# Minibinder design against a Bacteroidota dihydrofolate reductase

Target, dihydrofolate reductase from an unclassified Bacteroidota: MQISIIVAMGIDNVIGYKNQLLCNMPADLKHFKNLTTNHHIIMGRKTFESIGKALPNRTNIILSHSLTNNDYERDDNIVVFDNINKAIKFANKNNENELFIIGGGEIYKSAIDLADKLYITKIENNFEGDTYFPLIDYSKWKLVCESFFSRDEKNNFNYSFSLYNKITNFGRS

Starting binder, 64 residues: GAVLDGNIFTAIYWNSERKGWGYAEVDFEAFKSFEEIEPFFPEDALKLVKEAWEEYLARKAAAQ

This is the structural model for those sequences.
């Protein structure tokens, strides 16, 4: 099972402000939907509350110590765990091929060392923010795909979609 | 334009839906299927990218 992080960030790696996403960029929302549909997604409670509902056609895993599965017993698309390792085991038991970690900042910090892939949307703007993606050690990550797009009528900023694969030592050099 | 140089595909394309230019660079060797590449491209560029992917696979098979 692949463990993937997916994140949208501004120029200085800002990912959020006052528990809200930085901006609503249609191209990023479509990119996110295309990658995560029919997969397990892991998010913190604050991110779930910011979204406001379970994302359809995905298994929504919420990390929380205060919420329980009883809070969502009528929603087949929601499962609650109190730590990320329980969530990973659950996805693996359900034959998941690629698990997506979707935030927020505290979840990204705990997940960056576990992840096999980074899907990064870079939005070319200086957003005001209080939440940042953790520092990336690019010596551990190989860029394997990058698509750049100019701004347009529906997307107010230039942006890129990138994929990084974690460099592994299994082949031992 | 578009170039496949070994396993590296580079393209500049017009996105008619967004009415803007796109640029992409893809290491085809990092992917097991075209479905993994699709999310990085707009729909009207997918034919171009798929043709390049199929050429890459043909070259790889011929080298074996």
């Amino acid at each position: 099972m692949q463990i993937s992080i997916i994140v949208a960030m501004g120029i200085d790696n800002v990912i959020g402000y006052k528990n809200q996403l930085l901006c609503n960029m249609p191209a990023d929302l479509k990119h996110f939907k295309n990658l995560t549909t029919n997969h397990h997604i892991i998010m913190g409670r604050k991110t779930f509350e910011s979204i406001g509902k379970a994302l359809p056609n995905r298994t929504n895993i919420i990390l929380s110590h205060s919420l329980t599965n009883n809070d969502y017993e009528r929603d087949d698309n929601i499962v609650v765990f109190d730590n990320i390792n329980k969530a990973i085991k659950f996805a693996n038991k359900n034959n998941e091929n690629e698990l997506f970690i979707i935030g927020g900042g505290e979840i990204y910090k705990s997940a960056i060392d576990l992840a096999d892939k980074l899907y990064i949307t870079k939005i070319e703007n200086n957003f005001e923010g209080d939440t940042y993606f953790p520092l990336i050690d690019y010596s551990k990550w190989k860029l394997v795909c990058e698509s750049f797009f100019s701004r347009d009528e529906k997307n107010n900023f230039n942006y890129s979609f990138s994929l990084y694969n974690k460099i592994t030592n299994f082949g031992r050099s | 334009g578009a170039v496949l140089d070994g396993n590296i595909f580079t393209a500049i394309y017009w996105n008619s839906e967004r009415k803007g230019w796109g640029y992409a660079e893809v290491d085809f060797e990092a992917f097991k299927s075209f479905e993994e590449i699709e999310p990085f491209f707009p729909e009207d560029a997918l034919k171009l990218v798929k043709e390049a992917w199929e050429e890459y696979l043909a070259r790889k098979a011929a080298a074996q």

The site lay along target residues K142 to F149, a strand running into the S150–D152 loop. It also included Y119, F161 and L163 on neighbouring strands and the helical residues H31 and L35. Strand 3 of the starting binder paired with the target strand, while the binder's F31 and F40 rested on a largely hydrophobic patch alongside. All structures and binding outcomes here were computed, not measured.

## The flanks of the site

The first design changed the binder's A to S at position 30 and P to I at position 39. According to the prediction, it bound worse than the parent sequence, meaning the best design so far. A30, in a loop, had touched target V144. P39, in helix 1, had rested on target L35 and hydrogen-bonded through its backbone to target H31. The variant could not be placed reliably, and neither substitution could be singled out.

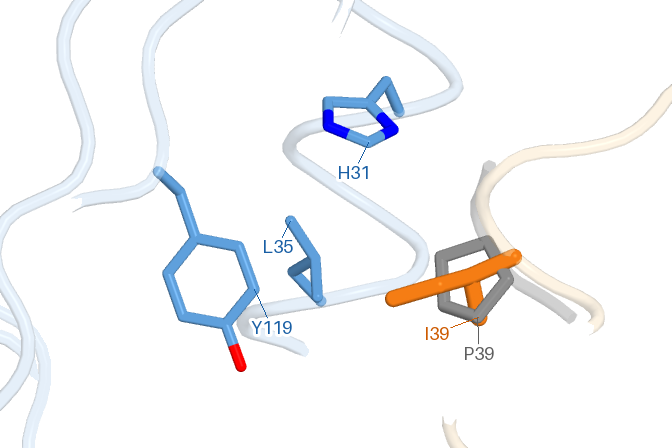
P to I at position 39 near target H31, L35 and Y119, with the old side chain gray, the new one orange and target residues blue. Here and below, any dashes link polar atoms that lie close in one sampled model; the text goes by what most predictions agree on, which may be fewer bonds.

R to M at position 18 left predicted binding about flat. In this binder loop, arginine had contacted target F149, D152 and Y159, with a hydrogen bond to Y159. Methionine lost Y159 and touched S150 instead, suggesting that the charge and hydrogen bond brought little net benefit.

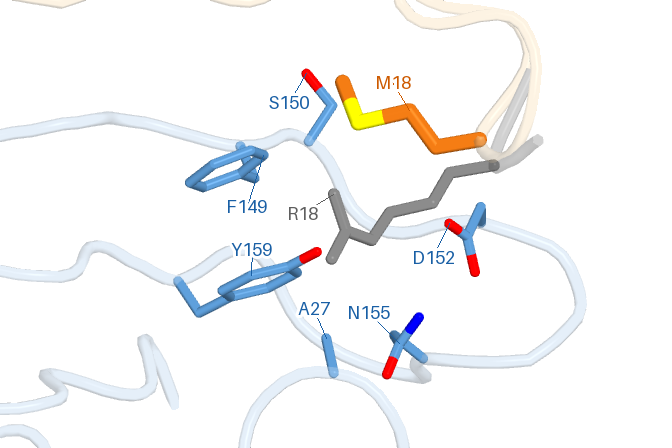
R to M at position 18, with target F149, S150, D152 and Y159.

## The paired strand and hydrophobic patch

Combining D to I at position 27, F to L at 31 and F to D at 40 gave a binder likely to be far looser than the parent sequence. No dependable pose emerged. Binder D27 had formed a salt bridge with target K142, F31 had covered target V144, C145 and L163, and F40 had nestled among target residues including H31, Y119 and F161. Losing the salt bridge, shrinking F31 or putting a charge in that hydrophobic patch could each have contributed.

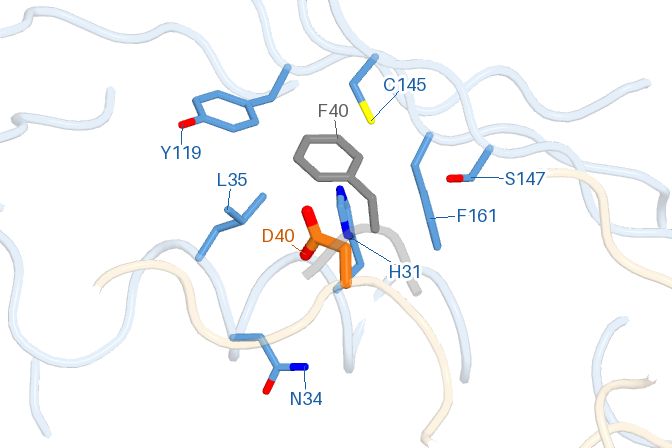
F to D at position 40, laid onto the earlier pose, with target H31, Y119, C145 and F161.

With Y to L at position 23 and A to T at 24, both in strand 3, the design was expected to come out behind the parent sequence. L23 kept the backbone pairing and contact with target F148, and T24 added a hydrogen bond to target S147. Binder P42 lost touch with target F149, however, so the strand may have sat slightly differently.

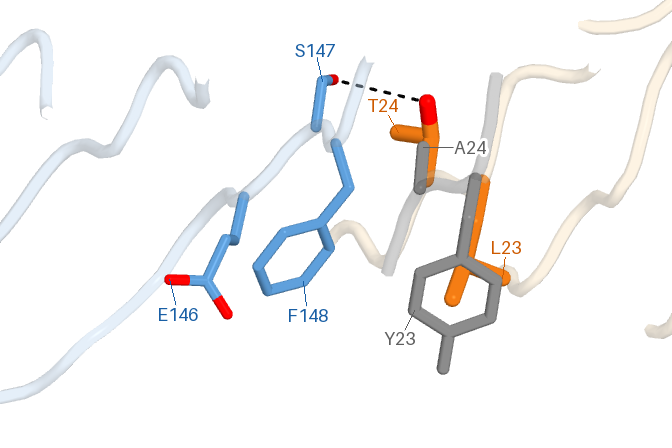
Y to L at position 23 and A to T at 24, with target E146, S147 and F148.

For N to W at position 15 with D to A at 27, binding probably deteriorated sharply. The model found no convincing placement. Binder N15, in strand 2, had only grazed target F149, leaving perhaps little room for tryptophan, while alanine could not form the salt bridge to target K142. Either might have been responsible.

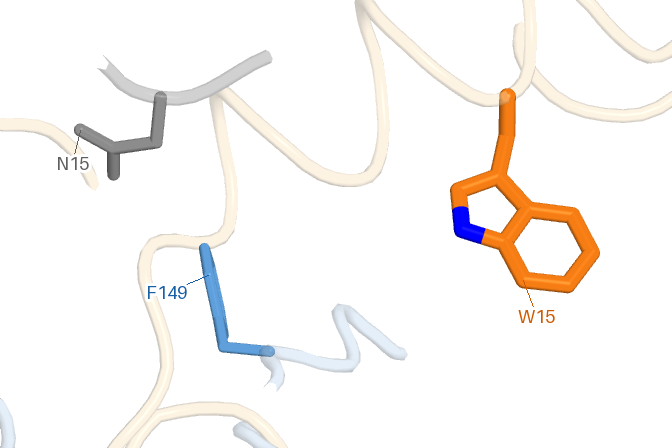
N to W at position 15, laid onto the earlier pose beside target F149.

## The position 18 loop and strand 3

R to A at position 18 made for a better predicted binder and became the parent sequence. Alanine gave up arginine's contacts and touched only target S150, while binder E17 moved near the like-charged target D152. These contacts did not explain the gain. Possibly a long, flexible side chain cost more to hold here than it returned.

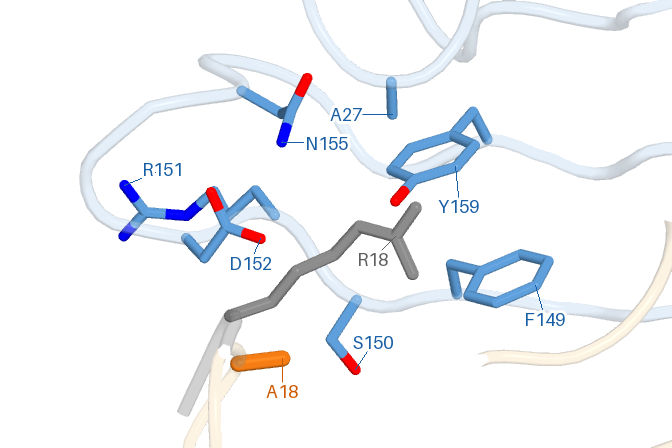
R to A at position 18, with target F149, S150, D152 and Y159.

The design with A to Y at position 24 and F to Y at 40 was predicted to bind far worse than the parent sequence. Its pose was unresolved. A bulky ring replaced the methyl group against target S147, and a hydroxyl was added where F40 met target Y119, C145 and L163. Crowding at either spot was plausible.

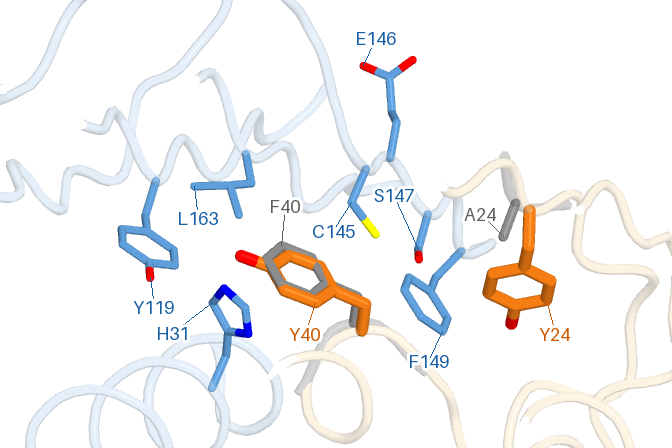
F to Y at position 40 and A to Y at 24, with target Y119, C145, S147 and L163.

E to F at position 25 with P to A at 42 sent predicted binding far up, and both were carried forward. Binder E25 had only paired its backbone with target E146. Phenylalanine kept that pairing, lay across target L143 to E146, and removed a negative charge near an acidic residue. A42 still touched target F149. Elsewhere, binder F41 settled onto target C145 and S147, and binder W21 gained a backbone hydrogen bond to target S150, although binder A18 and Y23 lost some packing. Both the added ring and a freer loop may have helped.

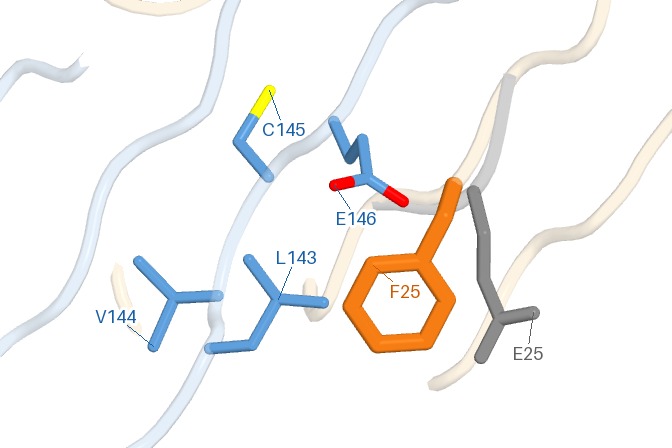
E to F at position 25, with target L143, V144, C145 and E146.

A to E at position 18 likely loosened binding relative to the new parent sequence. Alanine had by then only skimmed the target loop. Glutamate reached target F149 and hydrogen-bonded to Y159 and the S150 backbone, but sat close to D152. Charge repulsion may have outweighed those additions.

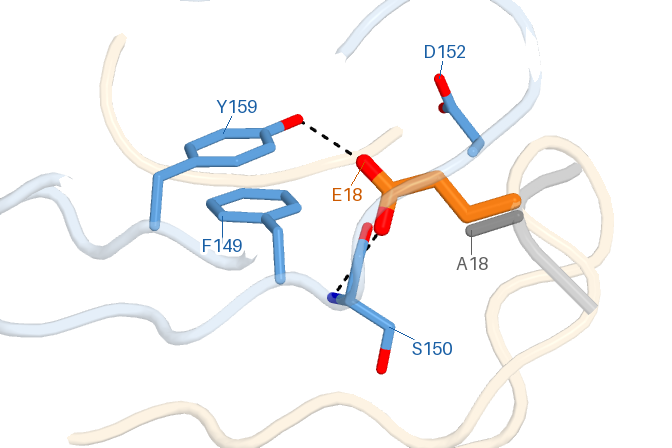
A to E at position 18, with target F149, S150, D152 and Y159.

## The rim and outer surface

N to D at position 15 with A to K at 58 was expected to come out level with the parent sequence. Position 15 still just brushed target F149, and position 58, in helix 2, made no lasting target contact before or after. Neither new charge had an evident partner.

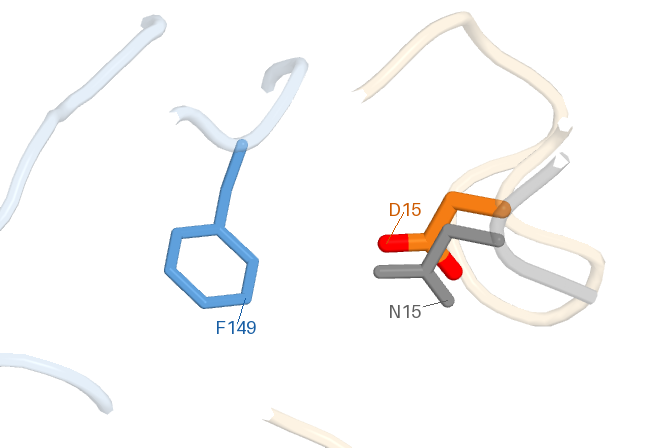
N to D at position 15, beside target F149.

With S to T at position 33, binding probably remained much the same. Neither residue in this binder loop engaged the target steadily, so the extra methyl group had little to act on.

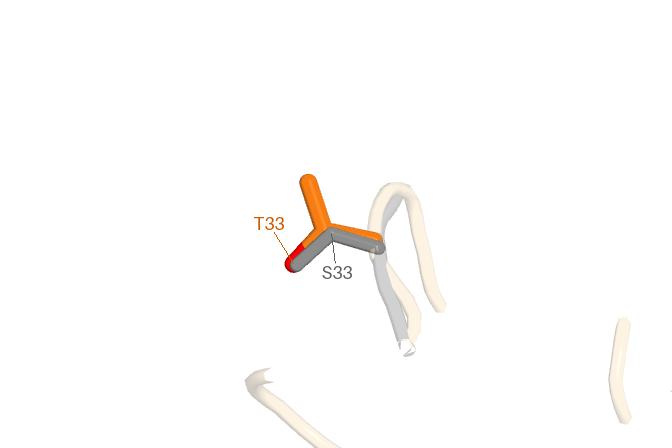
S to T at position 33, with no target residue near enough to draw.

G to N at position 20, A to N at 42 and A to K at 58 together made for a better predicted binder, which became the parent sequence. Binder G20, in strand 3, had hardly reached target S150, whereas asparagine lay against it and formed a hydrogen bond. N42 kept the contact with target F149, and K58 stayed clear of the interface. The new polar contact was a plausible contributor, though it was not tested alone.

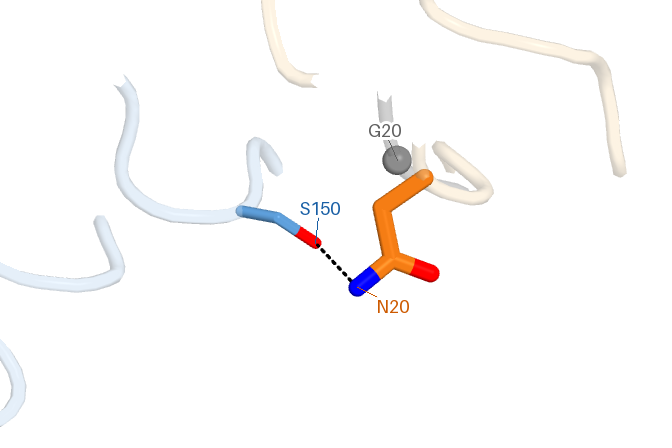
G to N at position 20, beside target S150.

## The patch at target V144, C145 and L163

The prediction put A to I at position 30 with F to Y at 31 far below the parent sequence. I30 still touched target V144, but Y31 largely withdrew from target V144, C145 and L163. New contacts from binder W21 and V26 did not compensate. The hydroxyl may have been hard to accommodate on this nonpolar surface.

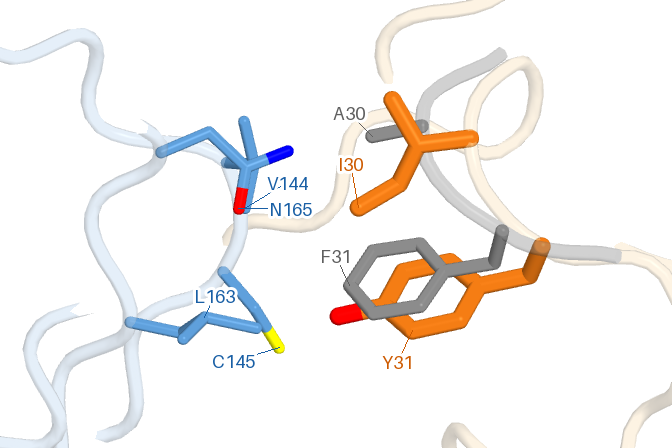
F to Y at position 31 and A to I at 30, with target V144, C145, L163 and N165.

Y to K at position 13 with F to M at 31 brought predicted binding down. Position 13, in strand 2, lost its faint contact with target F148 and F149, and M31 only grazed target V144. Binder F25 and D27 also lost packing, while N20 and W21 gained contacts. Methionine perhaps filled the patch less well than a flat ring.

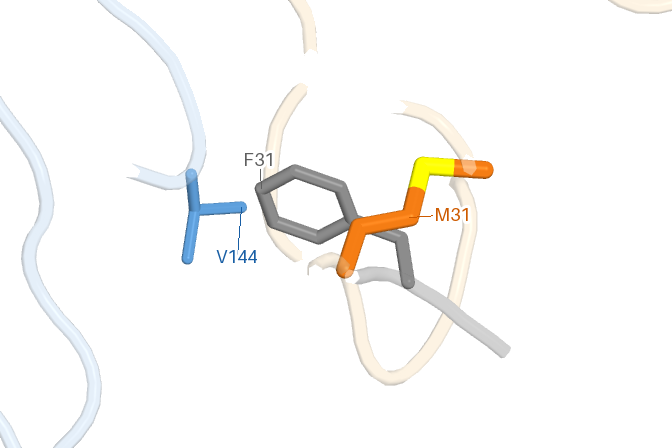
F to M at position 31 beside target V144, with the old binder laid onto the new pose.

F to Y at position 31 with F to R at 41 likely made the binder far looser than the parent sequence. Y31 again pulled away from its patch. R41 left target C145 and S147 for N34, and binder P39 lost its hold on target H31 and L35. Both nonpolar contacts were disrupted, so the loss could not be assigned to one.

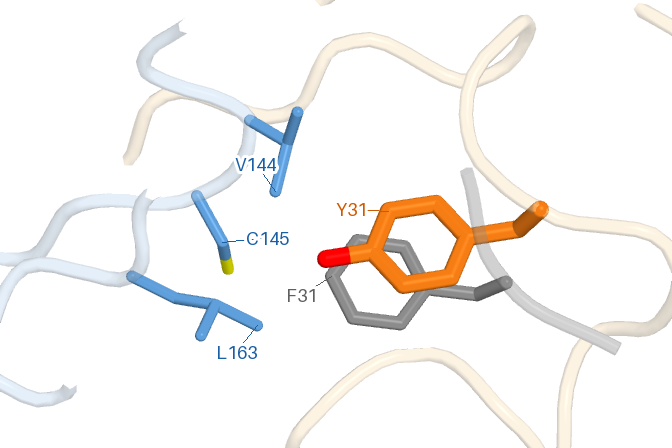
F to Y at position 31, with target V144, C145 and L163.

## Around target F149

N to P at position 42, which restored the starting residue, was expected to fall behind the parent sequence. Both residues touched target F149, so the contacts offered no explanation. Proline's rigid backbone may have suited this binder loop less well.

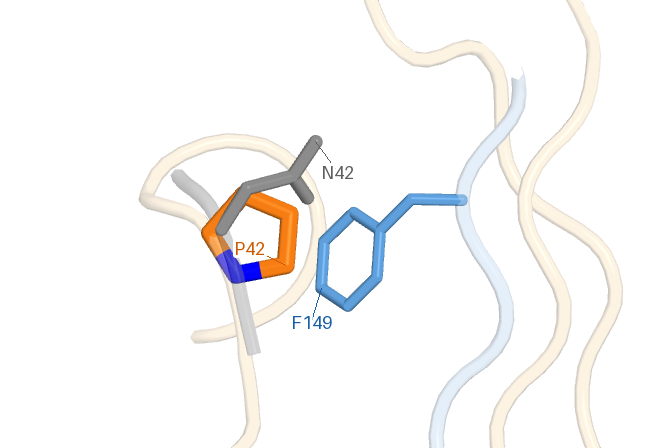
N to P at position 42, beside target F149.

For N to D at position 15, G to I at 22 and N to S at 42, binding probably deteriorated greatly. D15 remained marginal. I22 pressed on target F148 and F149, where glycine had scarcely touched F148. S42 slipped away from target F149, and binder F41 lost target C145 and S147. The added bulk in strand 3 may have displaced that loop, but the substitution was not isolated.

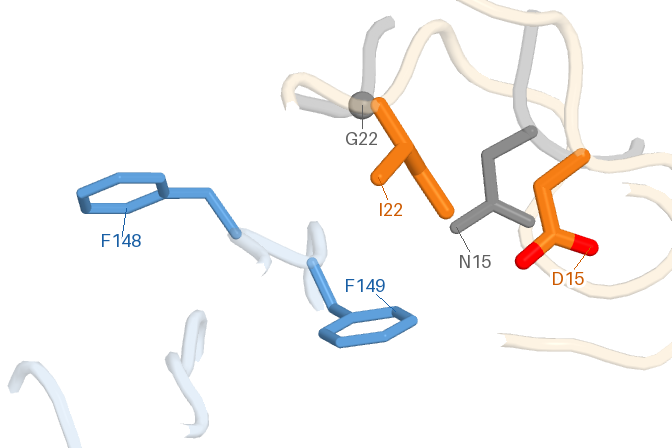
G to I at position 22 and N to D at 15, with target F148 and F149.

## The interface as a whole

The best design carried A18, N20, F25, N42 and K58. It had a confidently modelled interface and was predicted to bind far better than the start.

Final binder: GAVLDGNIFTAIYWNSEAKNWGYAFVDFEAFKSFEEIEPFFNEDALKLVKEAWEEYLKRKAAAQ

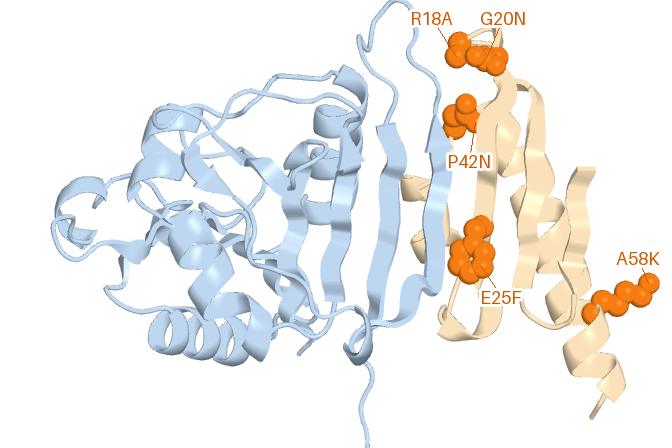
The final complex, with the target pale blue, the binder pale orange and side chains that differ from the start as orange spheres.

The predictions favored a binder strand paired with target V144, E146 and F148 through positions 27, 25 and 23, with D27 facing target K142. Phenylalanines at binder positions 25, 31, 40 and 41 covered the surface around target C145. Near target S150, the preferred combination was a small residue at binder position 18 and a hydrogen-bonding asparagine at 20. At position 42, asparagine was favored over proline.

The predictions argued against an acid at binder position 18, close to target D152. Designs that replaced D27, F31, F40 or F41, or enlarged positions 22 or 24, also fared worse, although each carried other substitutions too. Binder positions 33 and 58, away from the target, tolerated the changes tried.